Engineer: What is the target?

Analyst: A response regulator from Emticicia, or possibly one domain of it. The site combines helical surface with neighboring loops, placing aromatic side chains beside several acidic ones.

Engineer: We start from a 91-residue minibinder.

The target sequence is: MTKLNYHIILADDDEDDRTFFKEALLETESSVTVNTASDGIELMNLLSHTLPDAIFLDLNMPFKNGQECLSEIKNNRRYKNIPVVIYSTSSNVDQINSTFKAGANLYISKPDSYLKLKIILKKVFTLKCEEYKPQPDKEKFVLKY

The starting binder is: MTASERALRELERFGAENPRATKEEIEAFLRRLYADPELSPAVKRILREALEAKAELPTGVSPKEAFLQSQYIEKRARDRVRELAAREARQ

Folding the sequences together gives this model.
């Protein structure tokens, strides 16, 4: 069996959330690997060494927050075509709108159960081969459970 | 200090002091916190939903997955209270 290897970066300052994400991914997607960053400075440093297939980005990080990272990524010719998936605890409309305007490709509210986390990760990675680059219509921007 | 900030502080303390809490210990903690009459309806709703989610957890999963499921519910409740407290502070 030929493995399709997707490499992603998860940027999230919460150690528990990084652990939950990695464990759920291991249980659902054997062909996806993840590197993690605990803040926006670390995220930008990882990008300078390796270009991932996608970035999962928490908005609330120290030193350089997720909105700052999103803007920097989407204004950089090397990085702007990397899909950015917002991975946030909030369903705040203002945050959804501002990240959409800044060029984020998908918005995920962190699910309220570990089972739902596994389900949404399966959904995201089922779409990856077919949804590589364009920002979707606004009505499809927020991925629902 | 608001009720949401007090609830957040209690949730953060529990997580820091009990990183290996069992499902039963987490449930007992959430029920004690829920019983506080000074909590706002919004905080009580978050705690109620967490307790309901724990009651509906599937059985027959590995011990590791059962632990992750239970820990995740408490963590997410904590995050929701943190977001609520932050929104109220911007008020």
């Amino acid at each position: 069996m030929t493995k399709l290897n997707y490499h992603i970066i998860l940027a999230d300052d919460d150690e528990d959330d990084r652990t939950f994400f990695k464990e759920a991914l291991l249980e659902t997607e054997s062909s996806v690997t993840v590197n993690t960053a605990s803040d926006g400075i670390e995220l930008m440093n990882l990008l300078s060494h390796t270009l991932p297939d996608a970035i999962f980005l928490d908005l609330n990080m120290p030193f350089k927050n997720g909105q700052e990272c999103l803007s920097e990524i989407k204004n950089n010719r090397r990085y702007k075509n990397i899909p950015v998936v917002i991975y946030s605890t909030s369903s705040n409309v203002d945050q959804i709108n501002s990240t959409f305007k800044a060029g984020a490709n998908l918005y995920i509210s962190k699910p309220d159960s570990y089972l739902k986390l596994k389900i949404i990760l399966k959904k995201v990675f089922t779409l990856k081969c077919e949804e590589y680059k364009p920002q979707p219509d606004k009505e499809k921007f927020v991925l629902k459970y | 200090m608001t009720a949401s900030e007090r609830a957040l502080r209690e949730l953060e303390r529990f997580g820091a002091e009990n990183p290996r809490a069992t499902k039963e210990e987490i449930e007992a903690f959430l029920r004690r916190l829920y019983a506080d009459p000074e909590l706002s309806p919004a905080v009580k709703r978050i705690l109620r939903e967490a307790l309901e989610a724990k009651a509906e957890l599937p059985t027959g999963v590995s011990p590791k997955e059962a632990f992750l499921q239970s820990q995740y519910i408490e963590k997410r409740a904590r995050d929701r209270v943190r977001e609520l407290a932050a929104r109220e502070a911007r008020q």

How do they meet, and what is the evidence?

Analyst: Every structure and effect here comes from a computed assessment of the interface, not from measurement. The binder docks through its fourth helix. Its L68 and Y72 lie against target F20 and Y114, while its K75, R76 and R78 reach the acidic cluster of target D14, D16 and D17. At the other end, binder K64 and E65 pair with target E23 and K118. Each candidate edits the binder and is compared with the incumbent, the best design so far.

Engineer: What does Q71L+R76L do?

Analyst: It ranks lower than the start. Binder L71 touches target F20 just as glutamine does. Leucine at 76 keeps only a contact with target D112, giving up the salt bridge to D17 and the hydrogen bond to the P111 backbone. A greasy side chain may suit these polar surroundings poorly, though either edit could be responsible.

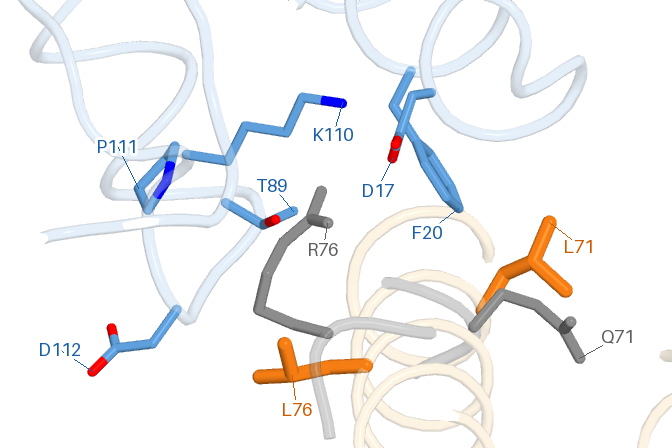
Q71L+R76L near target D17, F20 and D112, with old side chains gray, new ones orange and target residues blue. These views use one predicted model apiece and draw its polar contacts as dashes; the description keeps to bonds found in a majority of the models.

Engineer: How about Y72R+K75A?

Analyst: Predicted affinity decreases sharply, and no reliable pose emerges. In the incumbent, binder Y72 nestles among target F20, L117 and the stretch from P111 to Y114, while K75 bridges to D14 and D17. Removing an aromatic ring and a charge partner together plausibly undermines docking.

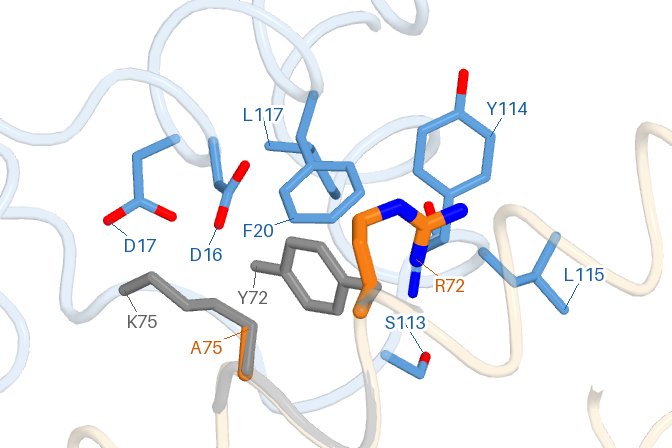
Y72R+K75A laid onto the earlier pose, near target D17, F20 and Y114.

Engineer: And Q71R?

Analyst: That is predicted to boost binding, so it becomes the incumbent. Arginine keeps the contact with target F20 and adds a salt bridge to D16. Its long chain can rest on the ring while its charged tip reaches the acid, which probably explains the gain. Nearby, binder K75 picks up packing against target D14, and R76 lets go of D112.

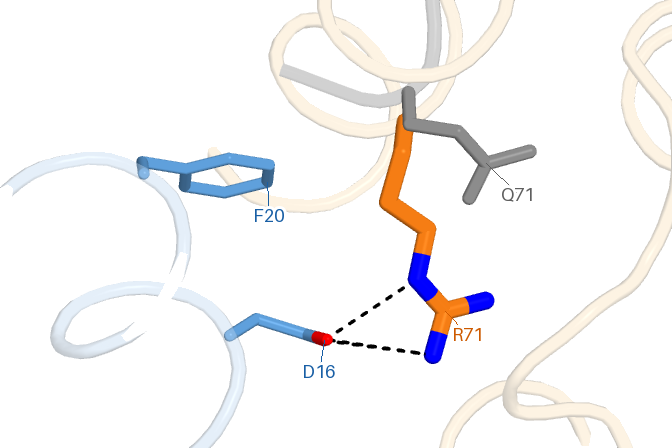
Q71R with target D16 and F20.

Engineer: With R71 in place, what does Q69H do?

Analyst: The candidate scores below the incumbent. Binder Q69 leans on target Y114, whereas histidine touches L115 instead. The shorter, stiffer side chain may fit this edge less well, but the exchange of partners is only a thin explanation.

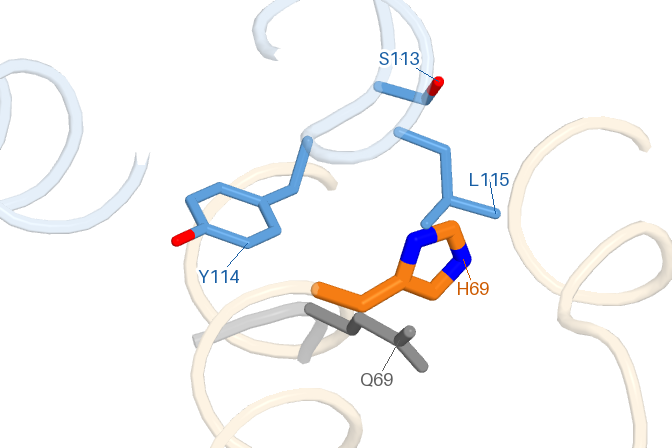
Q69H beside target Y114 and L115.

Engineer: What happens with P58G+Y72F?

Analyst: It ranks far lower. Binder F72 retains the tyrosine's packing and adds target L117, but without a hydroxyl it cannot hydrogen-bond to the P111 backbone. Binder R76 makes a bond there instead. Position 58, in a binder loop, has no stable target contact either way, although glycine could loosen that loop. The two effects cannot be separated.

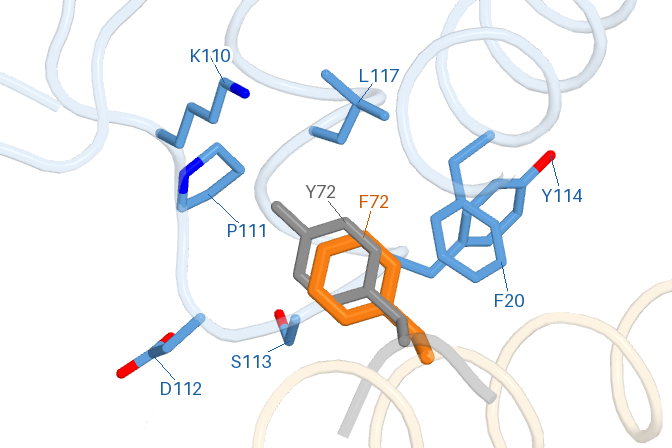
Y72F among target F20, P111, Y114 and L117.

Engineer: What about L68D+R71F?

Analyst: The pair is predicted to diminish binding. Aspartate at 68 abandons the packing on target F20 and Y114 and puts negative charge beside E23. Binder F71 touches D16 and F20 but cannot form a salt bridge. Binder K64 and E65 lose their bridges too, so that end of the helix may sit less snugly.

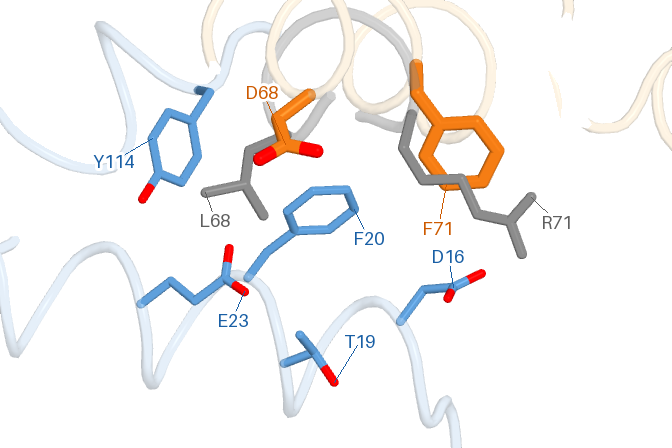
L68D+R71F facing target D16, F20, E23 and Y114.

Engineer: How does R76N fare?

Analyst: It ranks about level, and the incumbent stays. Binder R76 bridges to target D17 but also lies against the positively charged K110. Asparagine gives up both and touches D112. The lost attraction and the relieved repulsion may roughly cancel, so this salt bridge looks dispensable.

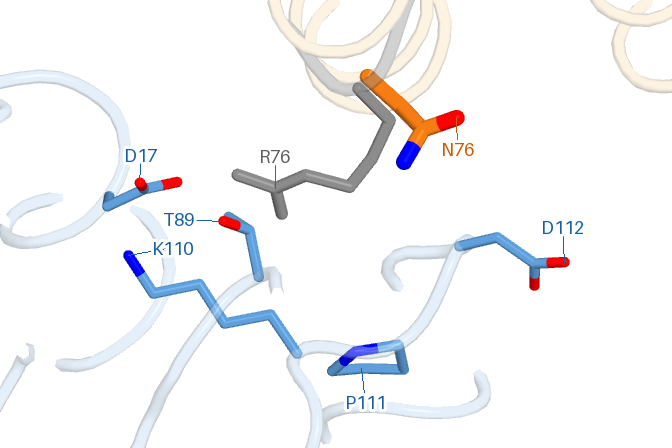
R76N near target D17, K110 and D112.

Engineer: And E65R+R78K?

Analyst: Predicted affinity decreases. Reversing the charge at binder 65 wins a salt bridge to target E27, but turns the bridge to K118 into a repulsion and drops the Y114 contact. Meanwhile, binder K78 makes no lasting contact, and target D16 loses its bridges from both 78 and 71. That depleted acidic cluster may be the larger cost.

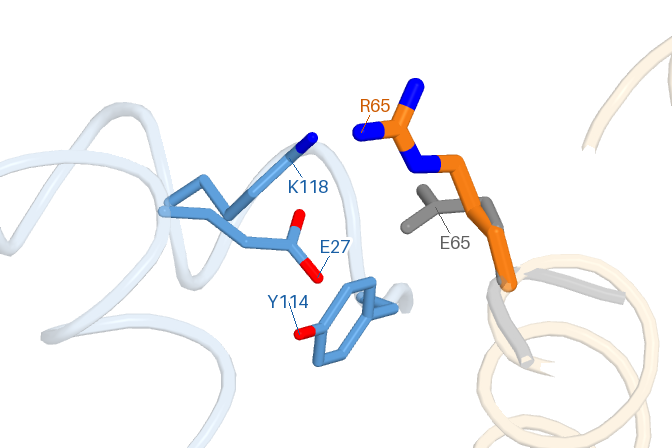
E65R with target E27, Y114 and K118.

Engineer: What comes of L68M+Y72L?

Analyst: It scores below the incumbent. Binder M68 keeps the leucine's partners and adds target T19. L72 still covers F20 and Y114, but loses both the packing and the hydrogen bond at P111, which suggests an underfilled site. The drop is smaller than with P58G+Y72F, so the missing hydroxyl may not explain all of that candidate's fall.

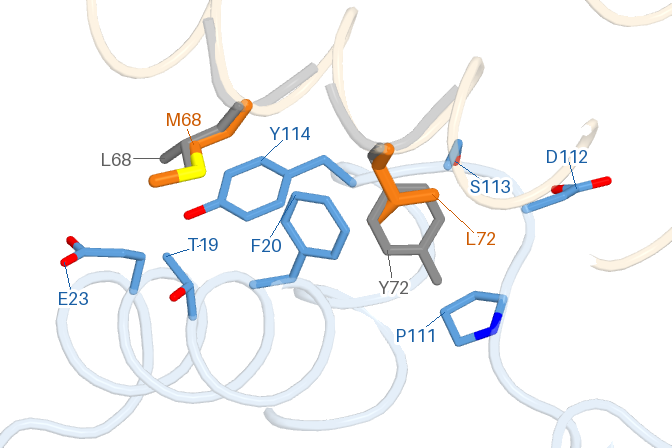
L68M+Y72L against target T19, F20, P111 and Y114.

Engineer: What about L68Q+Y72S?

Analyst: This ranks much lower, with no trustworthy placement of the binder. Both original side chains cover target F20 and Y114. Glutamine is more polar than leucine, and serine has a hydroxyl but none of tyrosine's reach, so the interface probably loses much of its hydrophobic center.

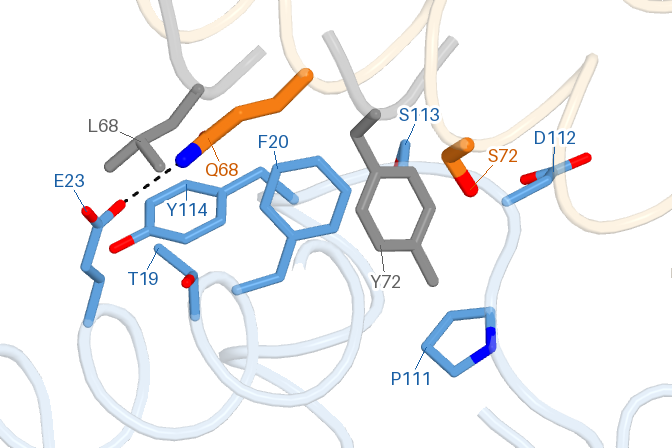
L68Q+Y72S near target F20, E23 and Y114.

Engineer: And K64D+Y72W?

Analyst: Predicted affinity decreases steeply, and the docking is too uncertain to read new contacts. Aspartate replaces the binder lysine that pairs with target E23, which could turn attraction into repulsion. Tryptophan is bulkier than tyrosine and may not fit beside the target's P111 loop.

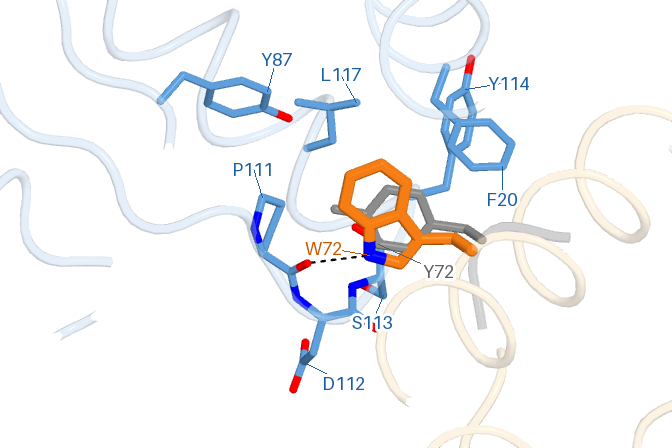
Y72W among target F20, Y87, P111 and Y114.

Engineer: How does Q69M+Y72W compare?

Analyst: It also scores far below the incumbent, without a dependable pose. Binder K64 is intact here, while the glutamine against target Y114 is replaced. Two large drops sharing tryptophan cast suspicion on it, although neither tests it alone.

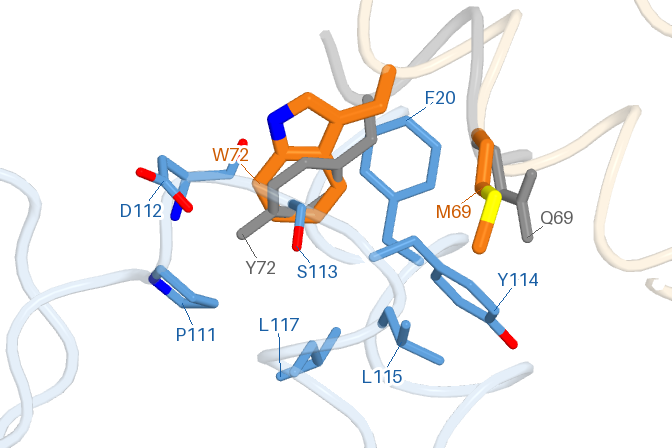
Q69M+Y72W near target F20, Y114 and L115.

Engineer: What does R76E+R78Y do?

Analyst: It is predicted to diminish binding. Binder E76 trades target D17 and K110 for a contact with D112, and Y78 finds no steady partner in place of the D16 bridge. Two positive charges vanish and a negative one appears opposite an acidic surface, which is likely unfavorable.

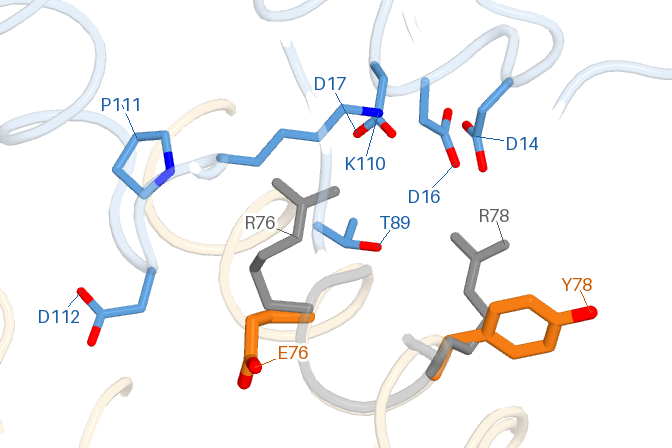
R76E+R78Y facing target D16, D17, K110 and D112.

Engineer: And G15L+V61A?

Analyst: Predicted affinity is essentially unchanged, so neither edit is kept. Binder 15 is in the first helix and 61 in a loop, and neither holds a target contact before or after. Elsewhere, binder Q69 gains hydrogen bonds to the backbone of target Y114 and L115, while K75 loses its D17 bridge. These shifts may offset each other.

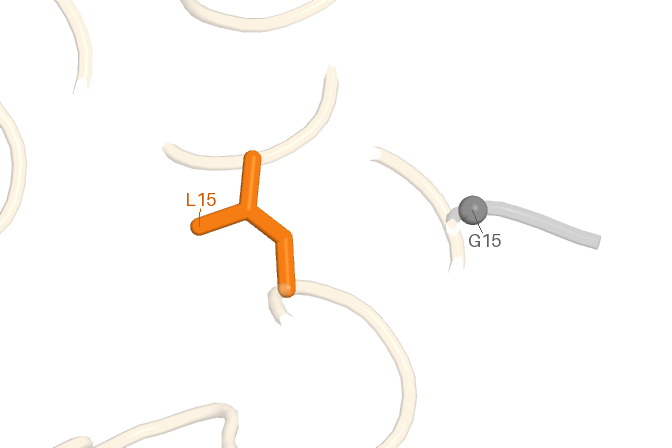
G15L with the old binder laid onto the new pose, and no target residue close enough to draw.

Engineer: What about R76H+R78Q?

Analyst: That candidate ranks lower. Binder H76 exchanges the D17 bridge for a hydrogen bond to the target's P111 backbone and packing on D112. Q78 loses the bridge to D16 and gains nothing. Since asparagine at 76 is tolerated, the loss of R78 is the likelier cause, though that remains an inference.

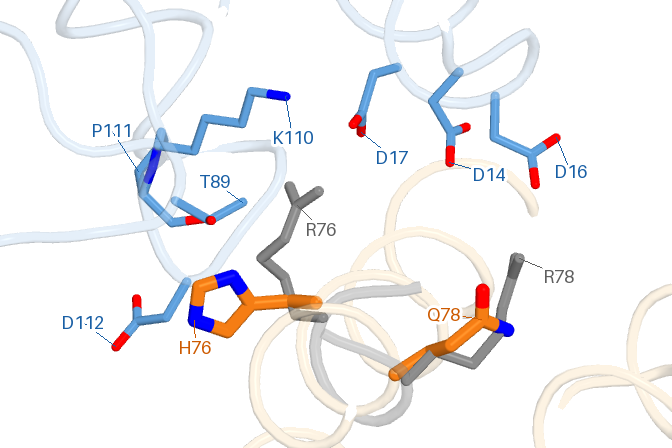
R76H+R78Q near target D16, D17, P111 and D112.

Engineer: How does L68E+Y72F turn out?

Analyst: It is predicted to diminish binding greatly, and no convincing pose forms. Glutamate would bring charge onto the leucine's hydrophobic footprint, right beside target E23. Phenylalanine also removes the binder hydroxyl that bonds to P111. Either could contribute.

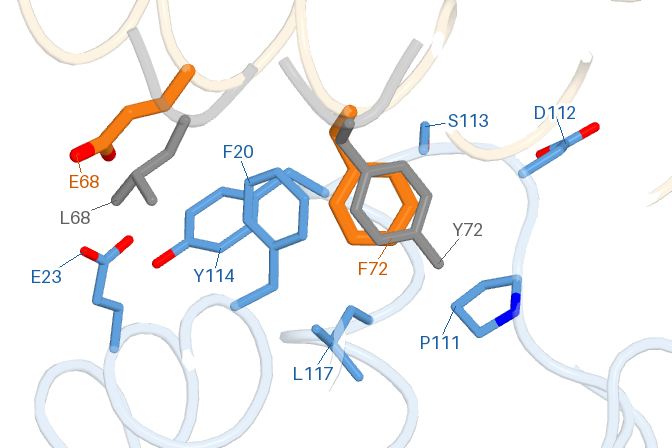
L68E+Y72F near target F20, E23, P111 and Y114.

Engineer: And R71A+R76K?

Analyst: Predicted affinity decreases. Binder A71 still touches target F20 but cannot reach D16. K76 keeps a positive charge, yet leaves D17 to hydrogen-bond with the K110 backbone and touch D112. The loss fits the earlier benefit of R71, although the lysine's share is unknown.

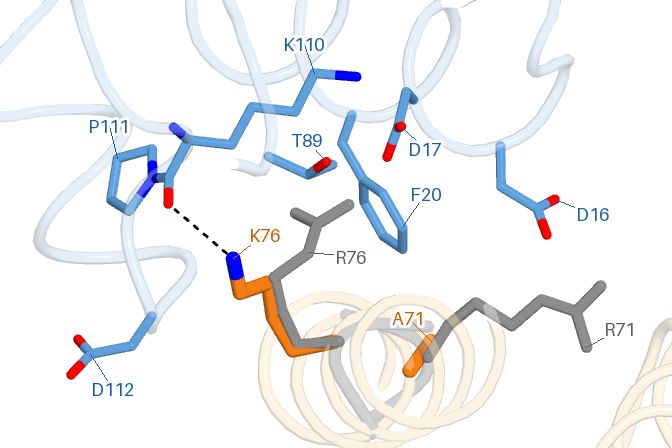
R71A+R76K with target D16, F20, K110 and D112.

Engineer: What does Y72E do?

Analyst: It scores far below the incumbent, and the binder has no well-defined position. As a lone edit, this shows directly how much position 72 matters in the predictions. Glutamate probably cannot replace the ring's packing on target F20 and Y114, and burying its charge near D112 would be costly.

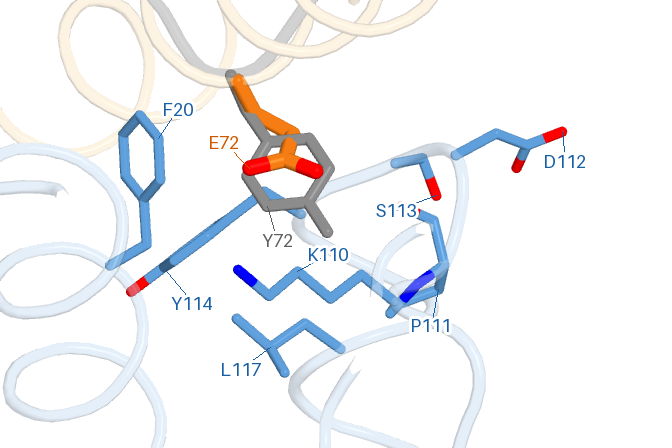
Y72E laid onto the earlier pose, among target F20, P111, D112 and Y114.

Engineer: What about L11M+E65Q?

Analyst: It ranks higher and becomes the incumbent. Binder E65 sits between an attraction to target K118 and a repulsion from E27. Glutamine gives up the K118 bridge and the Y114 packing, but hydrogen-bonds to E27. A neutral amide plausibly suits a spot flanked by opposite charges. M11, in the first helix, has no steady target contact, as with leucine, but an indirect contribution cannot be excluded.

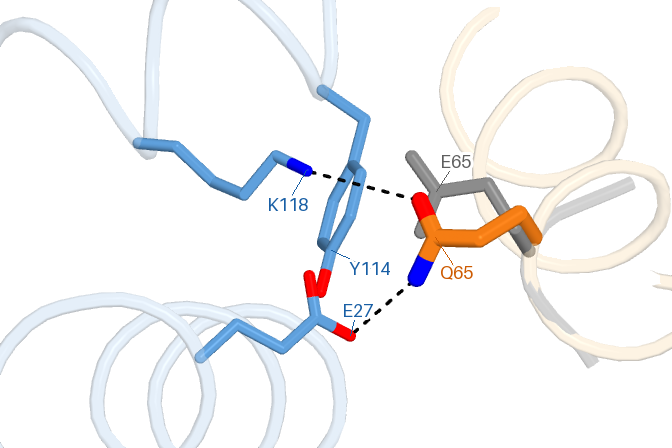
E65Q with target E27, Y114 and K118.

Engineer: Which design is best overall?

Analyst: That one, carrying L11M+E65Q+Q71R. It ranks far higher than the start, and its interface is predicted with confidence.

Its sequence is: MTASERALREMERFGAENPRATKEEIEAFLRRLYADPELSPAVKRILREALEAKAELPTGVSPKQAFLQSRYIEKRARDRVRELAAREARQ

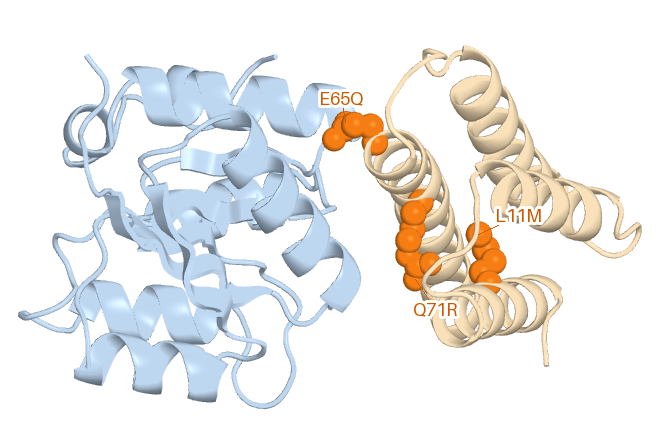
The final complex, with the target pale blue, the binder pale orange and side chains that differ from the start as orange spheres.

Engineer: So what does this target want from a binder?

Analyst: The predictions favor a helix with a hydrophobic center and matched polar edges. Tyrosine at binder 72 covers target F20 and Y114 while bonding to the P111 backbone, and every candidate replacing it ranks lower, usually by a wide margin. Beside it, leucine at 68 covers the same two rings.

Toward target D14, D16 and D17, the predictions favor positive side chains: R71, which has the most direct support, along with K75 and R78, whose evidence comes from paired edits. Position 76 accepts asparagine as well as arginine. At the other end, the favored arrangement is K64 against target E23, a neutral amide at 65 beside E27, and glutamine at 69 against Y114.

Avoid replacing Y72, placing acids at 64 or 68 near target E23, or stripping the arginines that pair with target D16.